# Designing a nanobody against a PVC group cyclase

The target is a cyclase from the PVC group of bacteria, possibly a single domain of it: MPHLLVHHKVKDFPTWKAGYDDHKHARDAAGLKELHLLQGAEDPNDVVLLFAAEDLGKMREFLGSDDLKDTMARLGVVPPPLLVELA

The starting nanobody, numbered sequentially along its chain: QVQLQESGGGLVQAGESLRLSCAASGGIFSLLNMGWFRQAPGKEREFVASINLQLDIPYAMDFVKGRFTISRDNSKNTLYLQMNSLKPEDTAVYYCAAIDRRNLGGDALRFDYWGQGTQVTVSS

Backbone model:
Amino acid sequence: MPHLLVHHKVKDFPTWKAGYDDHKHARDAAGLKELHLLQGAEDPNDVVLLFAAEDLGKMREFLGSDDLKDTMARLGVVPPPLLVELA
Amino acid sequence: QVQLQESGGGLVQAGESLRLSCAASGGIFSLLNMGWFRQAPGKEREFVASINLQLDIPYAMDFVKGRFTISRDNSKNTLYLQMNSLKPEDTAVYYCAAIDRRNLGGDALRFDYWGQGTQVTVSS
Repeated sequence: MPHLLVHHKVKDFPTWKAGYDDHKHARDAAGLKELHLLQGAEDPNDVVLLFAAEDLGKMREFLGSDDLKDTMARLGVVPPPLLVELA
Repeated sequence: QVQLQESGGGLVQAGESLRLSCAASGGIFSLLNMGWFRQAPGKEREFVASINLQLDIPYAMDFVKGRFTISRDNSKNTLYLQMNSLKPEDTAVYYCAAIDRRNLGGDALRFDYWGQGTQVTVSS
């Protein structure tokens, strides 16, 4: 099962988390299932996510989409996110 | 360690184009997330565009959308920034930056490797 690791900083975790939760339908359509959502031990605005990736084609389309880009900007993600595809 | 060298800056008139190059050495190119930052006099450095070299996903800020295109040549370990329709407000020192995507710890915003910068000046 492929996986996706996401590491990015956000301006305000509670604000980001609310919008992240509201955006679940887009992740579901992309075949991304959250396995872990973690915060930095020394900075709660450092966010690490691990997803199971059921469909790499849909994942890549989602990761390159204007929807995700615009959502990250609106939710205070400090660009750029670090994205790593894992086995 | 990864070393980055920018080139291609210069003086141009508004509306003209430039292509910046960033040659990477000392690392494994395909393992890098790479990007361009710029800093105008008296201003803070700002993110311009990046590309995830594993996933081939570019990201560019809205202020350059449609004008700047990020690309790469894997055979030359080189990142490019094609800058079209240049405006005086694009005048800045442009920096190439990279993070090795194997670096999973630390600050998420940390780019570990930086070039020395190349000056872009756009006259009206």

All structures and binding outcomes here are computed predictions, and none has been tested by experiment.

## 1. Positions 104 and 108

What happens when the binder's CDR3 loop takes two substitutions, leucine 104 to arginine and alanine 108 to proline? Computed binding stays about level, so the starting design remains the parent, the best design so far on which each trial builds. Leu104 rests against the target's Leu5, whereas arginine finds no lasting partner. Ala108 lies along the target's His7, His8 and Lys9, and proline keeps only His7. The binder's Leu109 trades target Val78 for His7, His8 and Leu82, which may offset those losses.

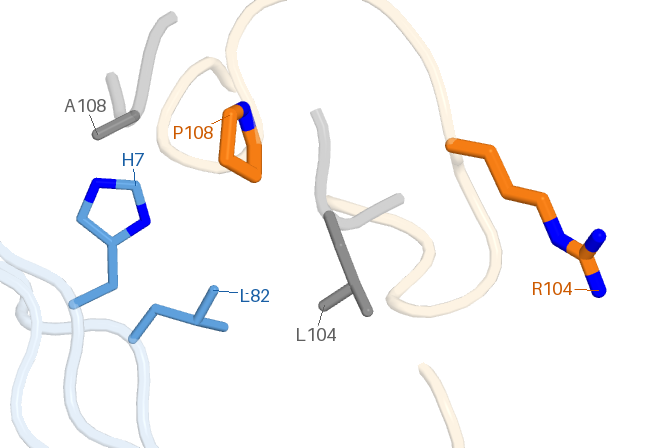
Alanine 108 to proline and leucine 104 to arginine near target His7 and Leu82, with the old binder laid onto the new pose, old side chains gray, new ones orange and target residues blue. In every panel, a dashed line is a polar contact in that particular model; a bond that most other predictions lack is treated as absent in the text.

## 2. Positions 33 and 59

How does the binder respond to asparagine 33 to tyrosine in CDR1, together with tyrosine 59 to glutamine in CDR2? Computed binding goes down, and the parent stays. In the parent, Asn33 only grazes the target's Pro81, Leu82 and Leu83, while Tyr59 lies against its Lys69, Met72 and Pro79. The variant cannot be placed reliably on the target, so its contacts are unknown. Crowding at 33 or a lost hydrophobic surface at 59 could be responsible.

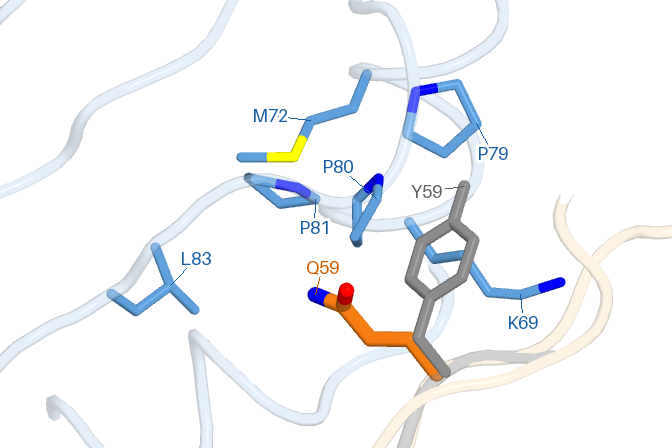
Tyrosine 59 to glutamine, with target Lys69, Met72 and Pro79 among the residues drawn.

## 3. Position 109

What does leucine 109 to glycine do in CDR3? Computed binding goes up, and this design becomes the parent. Leucine leans on the target's Lys9 and Val78, whereas glycine merely brushes its Pro80. Elsewhere, the binder's Leu55 gains contact with target Arg60. Glycine removes bulk and frees the backbone, which may let the binder settle more comfortably. A side chain that touches the target is not necessarily helping.

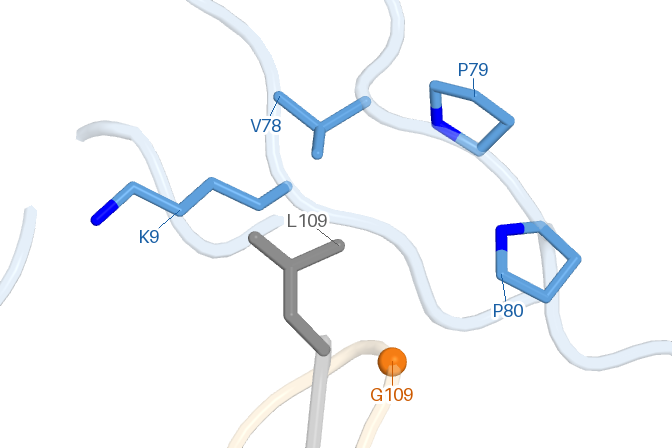
Leucine 109 to glycine beside target Lys9, Val78, Pro79 and Pro80.

## 4. Positions 52 and 59

Where do asparagine 52 to glutamine and tyrosine 59 to arginine, both in CDR2, take the design? Computed binding goes down sharply, and both are discarded. The parent's Asn52 hydrogen-bonds to the backbone of target Leu83, a bond that a longer amide might overshoot. Arginine at 59 would put a positive charge near target Lys69 and the nonpolar Met72 and Pro79. With no trustworthy position predicted for the variant, both explanations remain guesses.

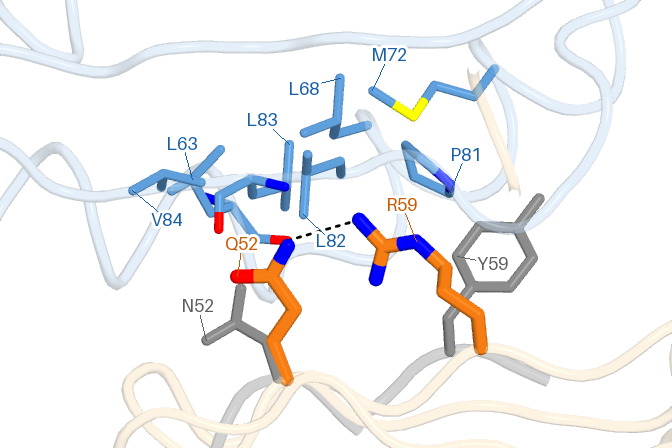
Tyrosine 59 to arginine and asparagine 52 to glutamine, with target Met72, Pro81 and Leu83 among the residues drawn.

## 5. Positions 57 and 101

What follows from isoleucine 57 to glutamate in CDR2 and arginine 101 to tyrosine in CDR3? Computed binding goes down a long way, leaving the parent in place. Both positions keep their target partners, Leu63 for 57 and Val84 for 101. The binder's Ala108 gains a backbone hydrogen bond to target Asp46, and its Leu55 loses Arg60. Pressing a charged glutamate against a leucine is plausibly costly, though the tyrosine could also contribute.

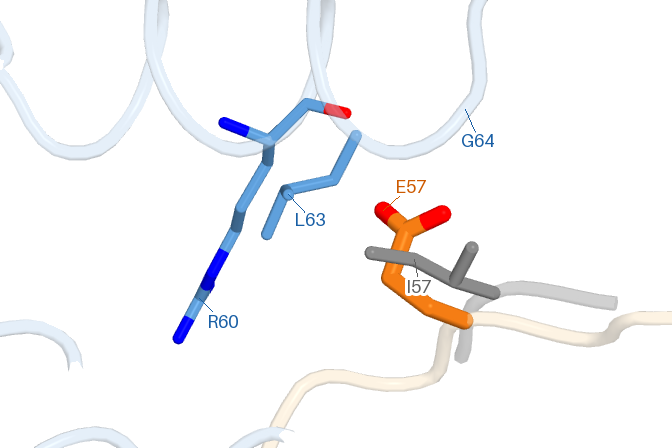
Isoleucine 57 to glutamate near target Arg60, Leu63 and Gly64.

## 6. Positions 50 and 55

How does CDR2 fare with serine 50 to glycine and leucine 55 to methionine? Computed binding hardly moves, and the parent is retained. Glycine gives up serine's contact with target Pro80. Methionine keeps leucine's contacts with target Arg60 and Leu83 and exchanges Glu85 for Leu63, while the binder's Ala108 again forms a backbone hydrogen bond to Asp46. One flexible hydrophobic side chain seems able to replace another at 55, although opposing effects could be cancelling.

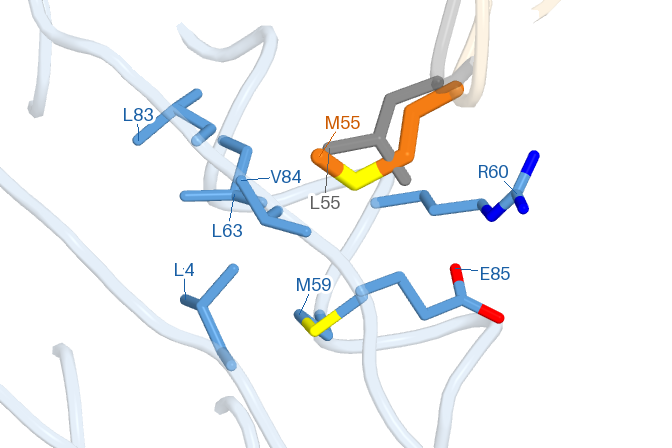
Leucine 55 to methionine, with target Arg60, Leu63, Leu83 and Glu85 among the residues drawn.

## 7. Position 105

What is the effect of glycine 105 to leucine in CDR3? Computed binding goes down, so the parent keeps its glycine. Neither residue holds a consistent contact with the target, and the contacts therefore do not explain the result. In this parent, leucine may restrict the loop without finding a surface to rest on.

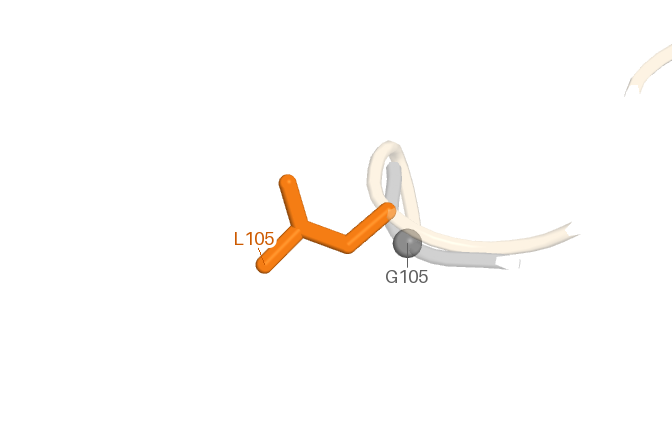
Glycine 105 to leucine, with no target residue close enough to be drawn.

## 8. Positions 29 and 108

What comes of pairing phenylalanine 29 to serine in CDR1 with alanine 108 to proline in CDR3? Computed binding goes up by a large margin, and both substitutions enter the new parent. Position 29 stays clear of the target, and proline preserves alanine's contacts with target His7, His8 and Lys9. The changes appear nearby: the binder's Leu32 gains target Leu82 and Val84, its Leu104 shifts from Leu5 to Leu82, and its Arg101 leaves Val84.

Proline may stiffen CDR3, or serine may let CDR1 rearrange, and neither is tested alone. Pro108 also appears in trial 1, where computed binding is unchanged, but there it sits beside Arg104 and Leu109.

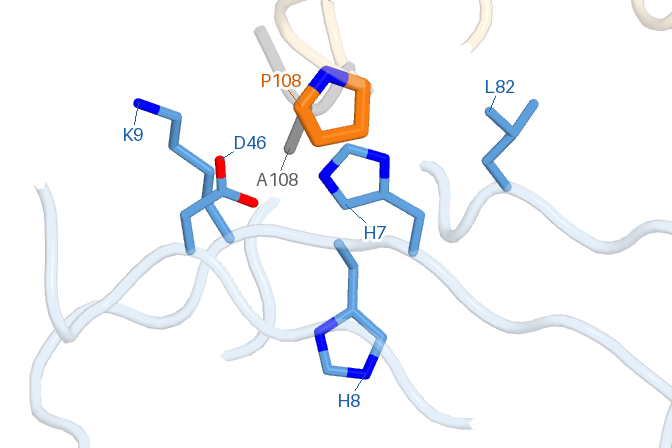
Alanine 108 to proline beside target His7, His8, Lys9, Asp46 and Leu82.

## 9. Position 55

What happens with leucine 55 to phenylalanine in CDR2? Computed binding goes down, and leucine stays. Leucine meets the target's Leu83 and Glu85, while the ring also reaches its Leu4, Met59, Arg60, Leu63 and Val84. The binder's Gln54 gains a backbone hydrogen bond to Arg60, and its Ile57 meets Gly64. These added contacts do not account for the decline. Since methionine is tolerated in trial 6, the rigid ring may fit with some strain.

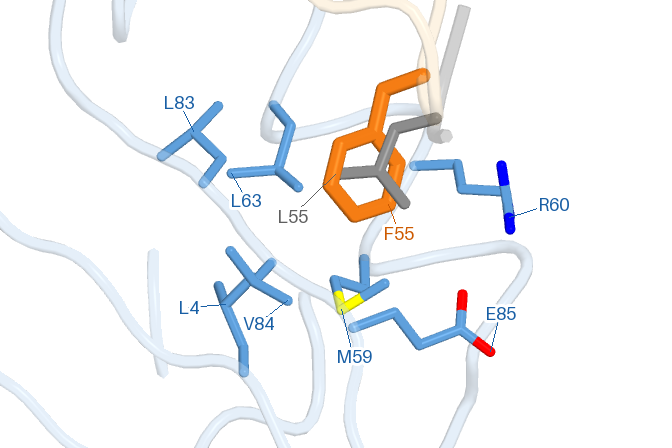
Leucine 55 to phenylalanine, with target Leu4, Met59, Arg60, Leu63 and Leu83 among the residues drawn.

## 10. Positions 33 and 105

How does the design respond to asparagine 33 to leucine in CDR1 along with glycine 105 to leucine in CDR3? Computed binding goes up, and the pair is carried forward. Where asparagine only skims target Pro80, Pro81 and Leu82, Leu33 settles against Pro80, a good nonpolar match. Leu105 comes lightly against target Leu5 and His7. The binder's Leu104 regains Leu5 and its Pro108 adds Leu82, while its Leu55 loses Glu85.

Leu105 alone lowers computed binding in trial 7, which makes Leu33 a tempting explanation. The parent has changed since then, however, so the credit cannot be assigned.

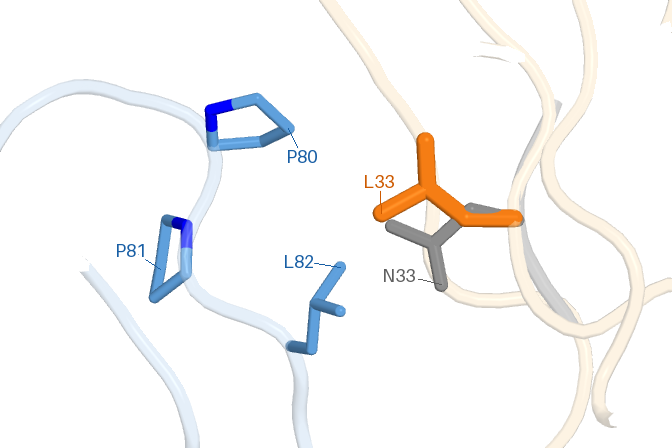
Asparagine 33 to leucine beside target Pro80, Pro81 and Leu82.

## 11. Position 32

What does leucine 32 to proline do in CDR1? Computed binding goes down, and the substitution is dropped. Leucine sits against target Val84, whereas proline makes only a glancing contact with Leu82. The binder's Leu104 loses target Leu5 and its Pro108 loses Leu82, although Ser50 gains Pro80 and Leu105 gains Val48. Proline probably lacks the reach to cover Val84 and may also bend the loop.

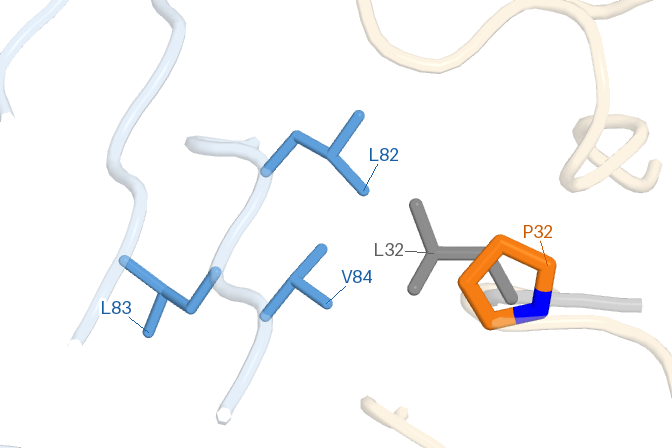
Leucine 32 to proline near target Leu82, Leu83 and Val84.

## 12. Positions 32 and 54

What if leucine 32 to methionine in CDR1 comes with glutamine 54 to tryptophan in CDR2? Computed binding goes down steeply, and the parent stands. Methionine lies against target Leu82 instead of Val84. Tryptophan meets Val84 but gives up glutamine's contact with target Glu85, including the hydrogen bond to its backbone. Nonpolar contact may be a poor substitute for that bond, though the shift at 32 could matter too.

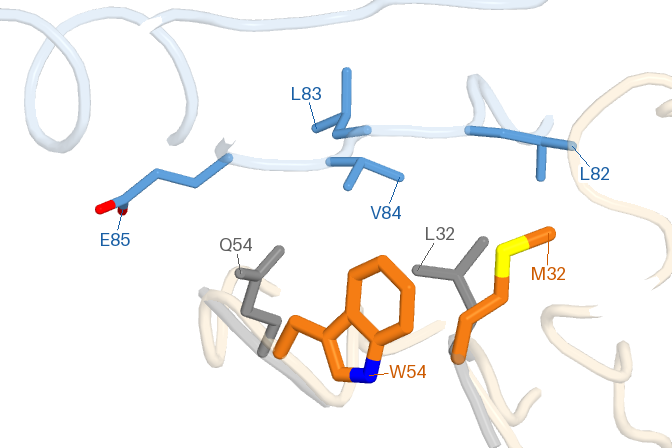
Glutamine 54 to tryptophan and leucine 32 to methionine along target Leu82, Leu83, Val84 and Glu85.

## 13. Positions 54 and 105

What results from glutamine 54 to asparagine in CDR2 plus leucine 105 to serine in CDR3? Computed binding goes down markedly, so neither is kept. Asparagine retains the hydrogen bond to the backbone of target Glu85 but no longer nestles against that residue, which the binder's Leu55 now touches. Serine loses leucine's faint contacts with target Leu5 and His7, and binder Leu104 also leaves Leu5. A new salt bridge from binder Lys65 to target Asp66 does not compensate. The hydrogen bond alone appears insufficient, and either glutamine's length or the hydrophobic cover from CDR3 may be what is missing.

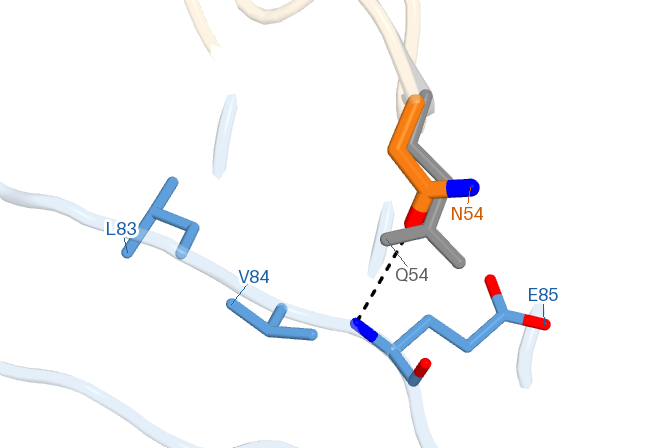
Glutamine 54 to asparagine beside target Leu83, Val84 and Glu85.

## 14. Positions 59 and 111

How do tyrosine 59 to methionine in CDR2 and phenylalanine 111 to leucine in CDR3 play out? Computed binding holds roughly steady, and the parent continues. Methionine keeps target Pro79 and adds Pro81, but leaves Lys69 and Met72. Leucine loses phenylalanine's contact with target Pro80, and binder Pro108 slips off Leu82. Neither ring seems essential. Set beside trials 2 and 4, this suggests that 59 needs hydrophobic character, although every one of these variants carries a second substitution.

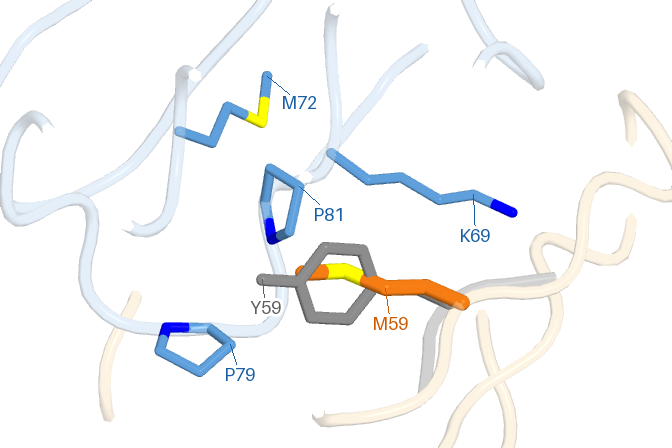
Tyrosine 59 to methionine near target Lys69, Met72, Pro79 and Pro81.

## 15. Position 106

What does glycine 106 to threonine bring to CDR3? Computed binding is essentially unchanged, and the parent keeps glycine. Glycine just brushes target His7, and threonine adds an equally faint contact with Asp46. The position seems to lie at the rim of the interface, with room for a small side chain but little for it to grip.

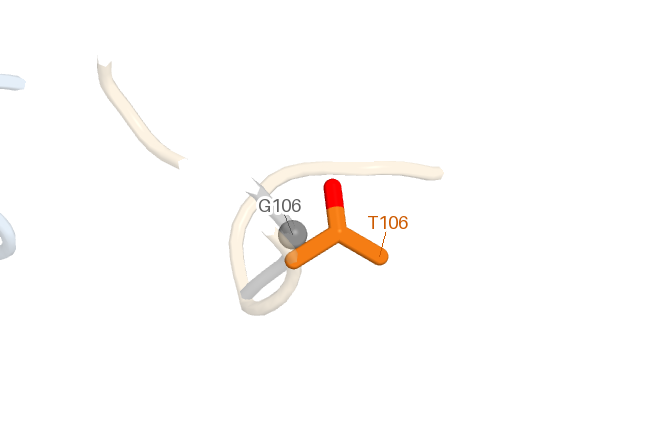
Glycine 106 to threonine, with no target residue near enough to be drawn.

## 16. Positions 52 and 106

What happens with asparagine 52 to tyrosine in CDR2 and glycine 106 to aspartate in CDR3? Computed binding goes down heavily, and both are set aside. Tyrosine lies along target Pro81, Leu82 and Leu83, hydrogen-bonding to the backbone of Pro81 in place of Leu83. Asp106 gains a backbone hydrogen bond to target His7. Trial 4 also replaces Asn52 and loses much computed binding, so asparagine's particular geometry may matter. Aspartate could also be unwelcome near the target's Asp46.

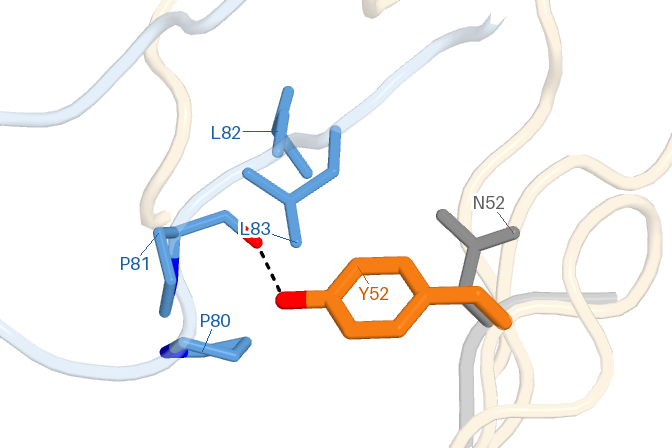
Asparagine 52 to tyrosine along target Pro80, Pro81, Leu82 and Leu83.

## 17. Position 107

What is the effect of aspartate 107 to glutamate in CDR3? Computed binding stays much the same, and the parent is kept. Both acidic side chains only graze target Lys9, so the extra length yields no salt bridge. The binder's Pro108 exchanges target Leu82 for Asp46, with no apparent net effect.

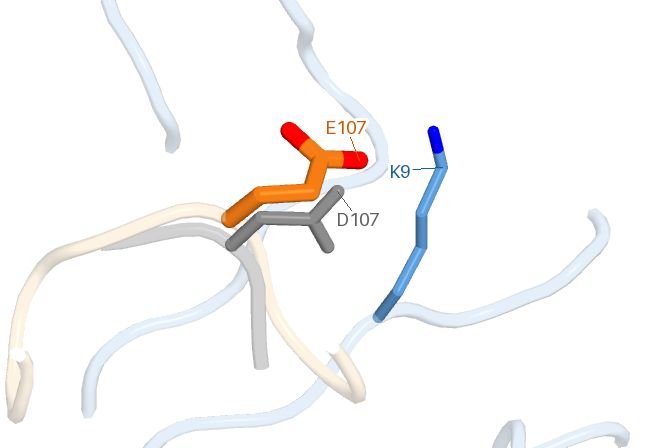
Aspartate 107 to glutamate beside target Lys9.

## What the target wants from a binder

The best design overall is the one from trial 10: QVQLQESGGGLVQAGESLRLSCAASGGISSLLLMGWFRQAPGKEREFVASINLQLDIPYAMDFVKGRFTISRDNSKNTLYLQMNSLKPEDTAVYYCAAIDRRNLLGDPGRFDYWGQGTQVTVSS

It carries Ser29, Leu33, Leu105, Pro108 and Gly109. Its computed binding is far above that of the starting design, and its interface is predicted with confidence.

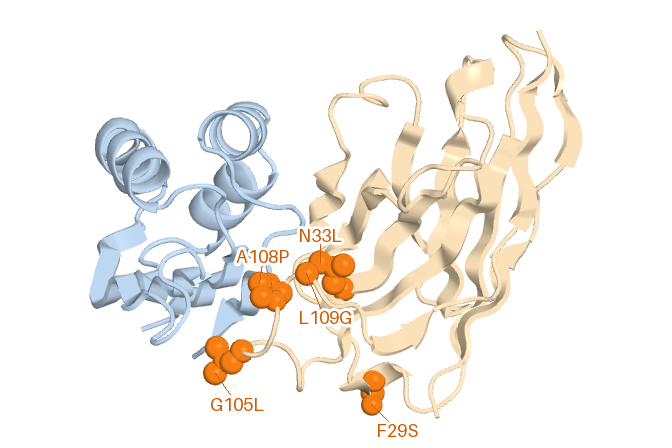
The whole final complex, with the target pale blue, the binder pale orange and the side chains that differ from the start as orange spheres.

The predictions favor hydrophobic cover over the target's proline loop and neighboring strands. The binder's Leu33, Phe47, Tyr59, Met61 and Phe111 surround target Pro79 and Pro80, with methionine at 59 and leucine at 111 tolerated as a pair. Binder Leu32 covers target Val84, Leu55 covers Leu83, and Ile57 meets Leu63. In CDR3, Leu104 spans target Leu5, Leu82 and Val84, and Pro108 lies along His7 to Lys9, with glycine preferred to leucine at 109.

They also favor keeping the binder's Asn52 and Gln54, which hydrogen-bond to the target backbone at Leu83 and Glu85. Binder positions 106 and 107 accept modest changes.

Proline at 32 and phenylalanine at 55 each lower computed binding on their own. Evidence from paired substitutions also argues against charge at 57, glutamine or arginine at 59, and resizing the amides at 52 and 54. Throughout, the predictions favor side chains that fit their site over those that simply touch more of the target.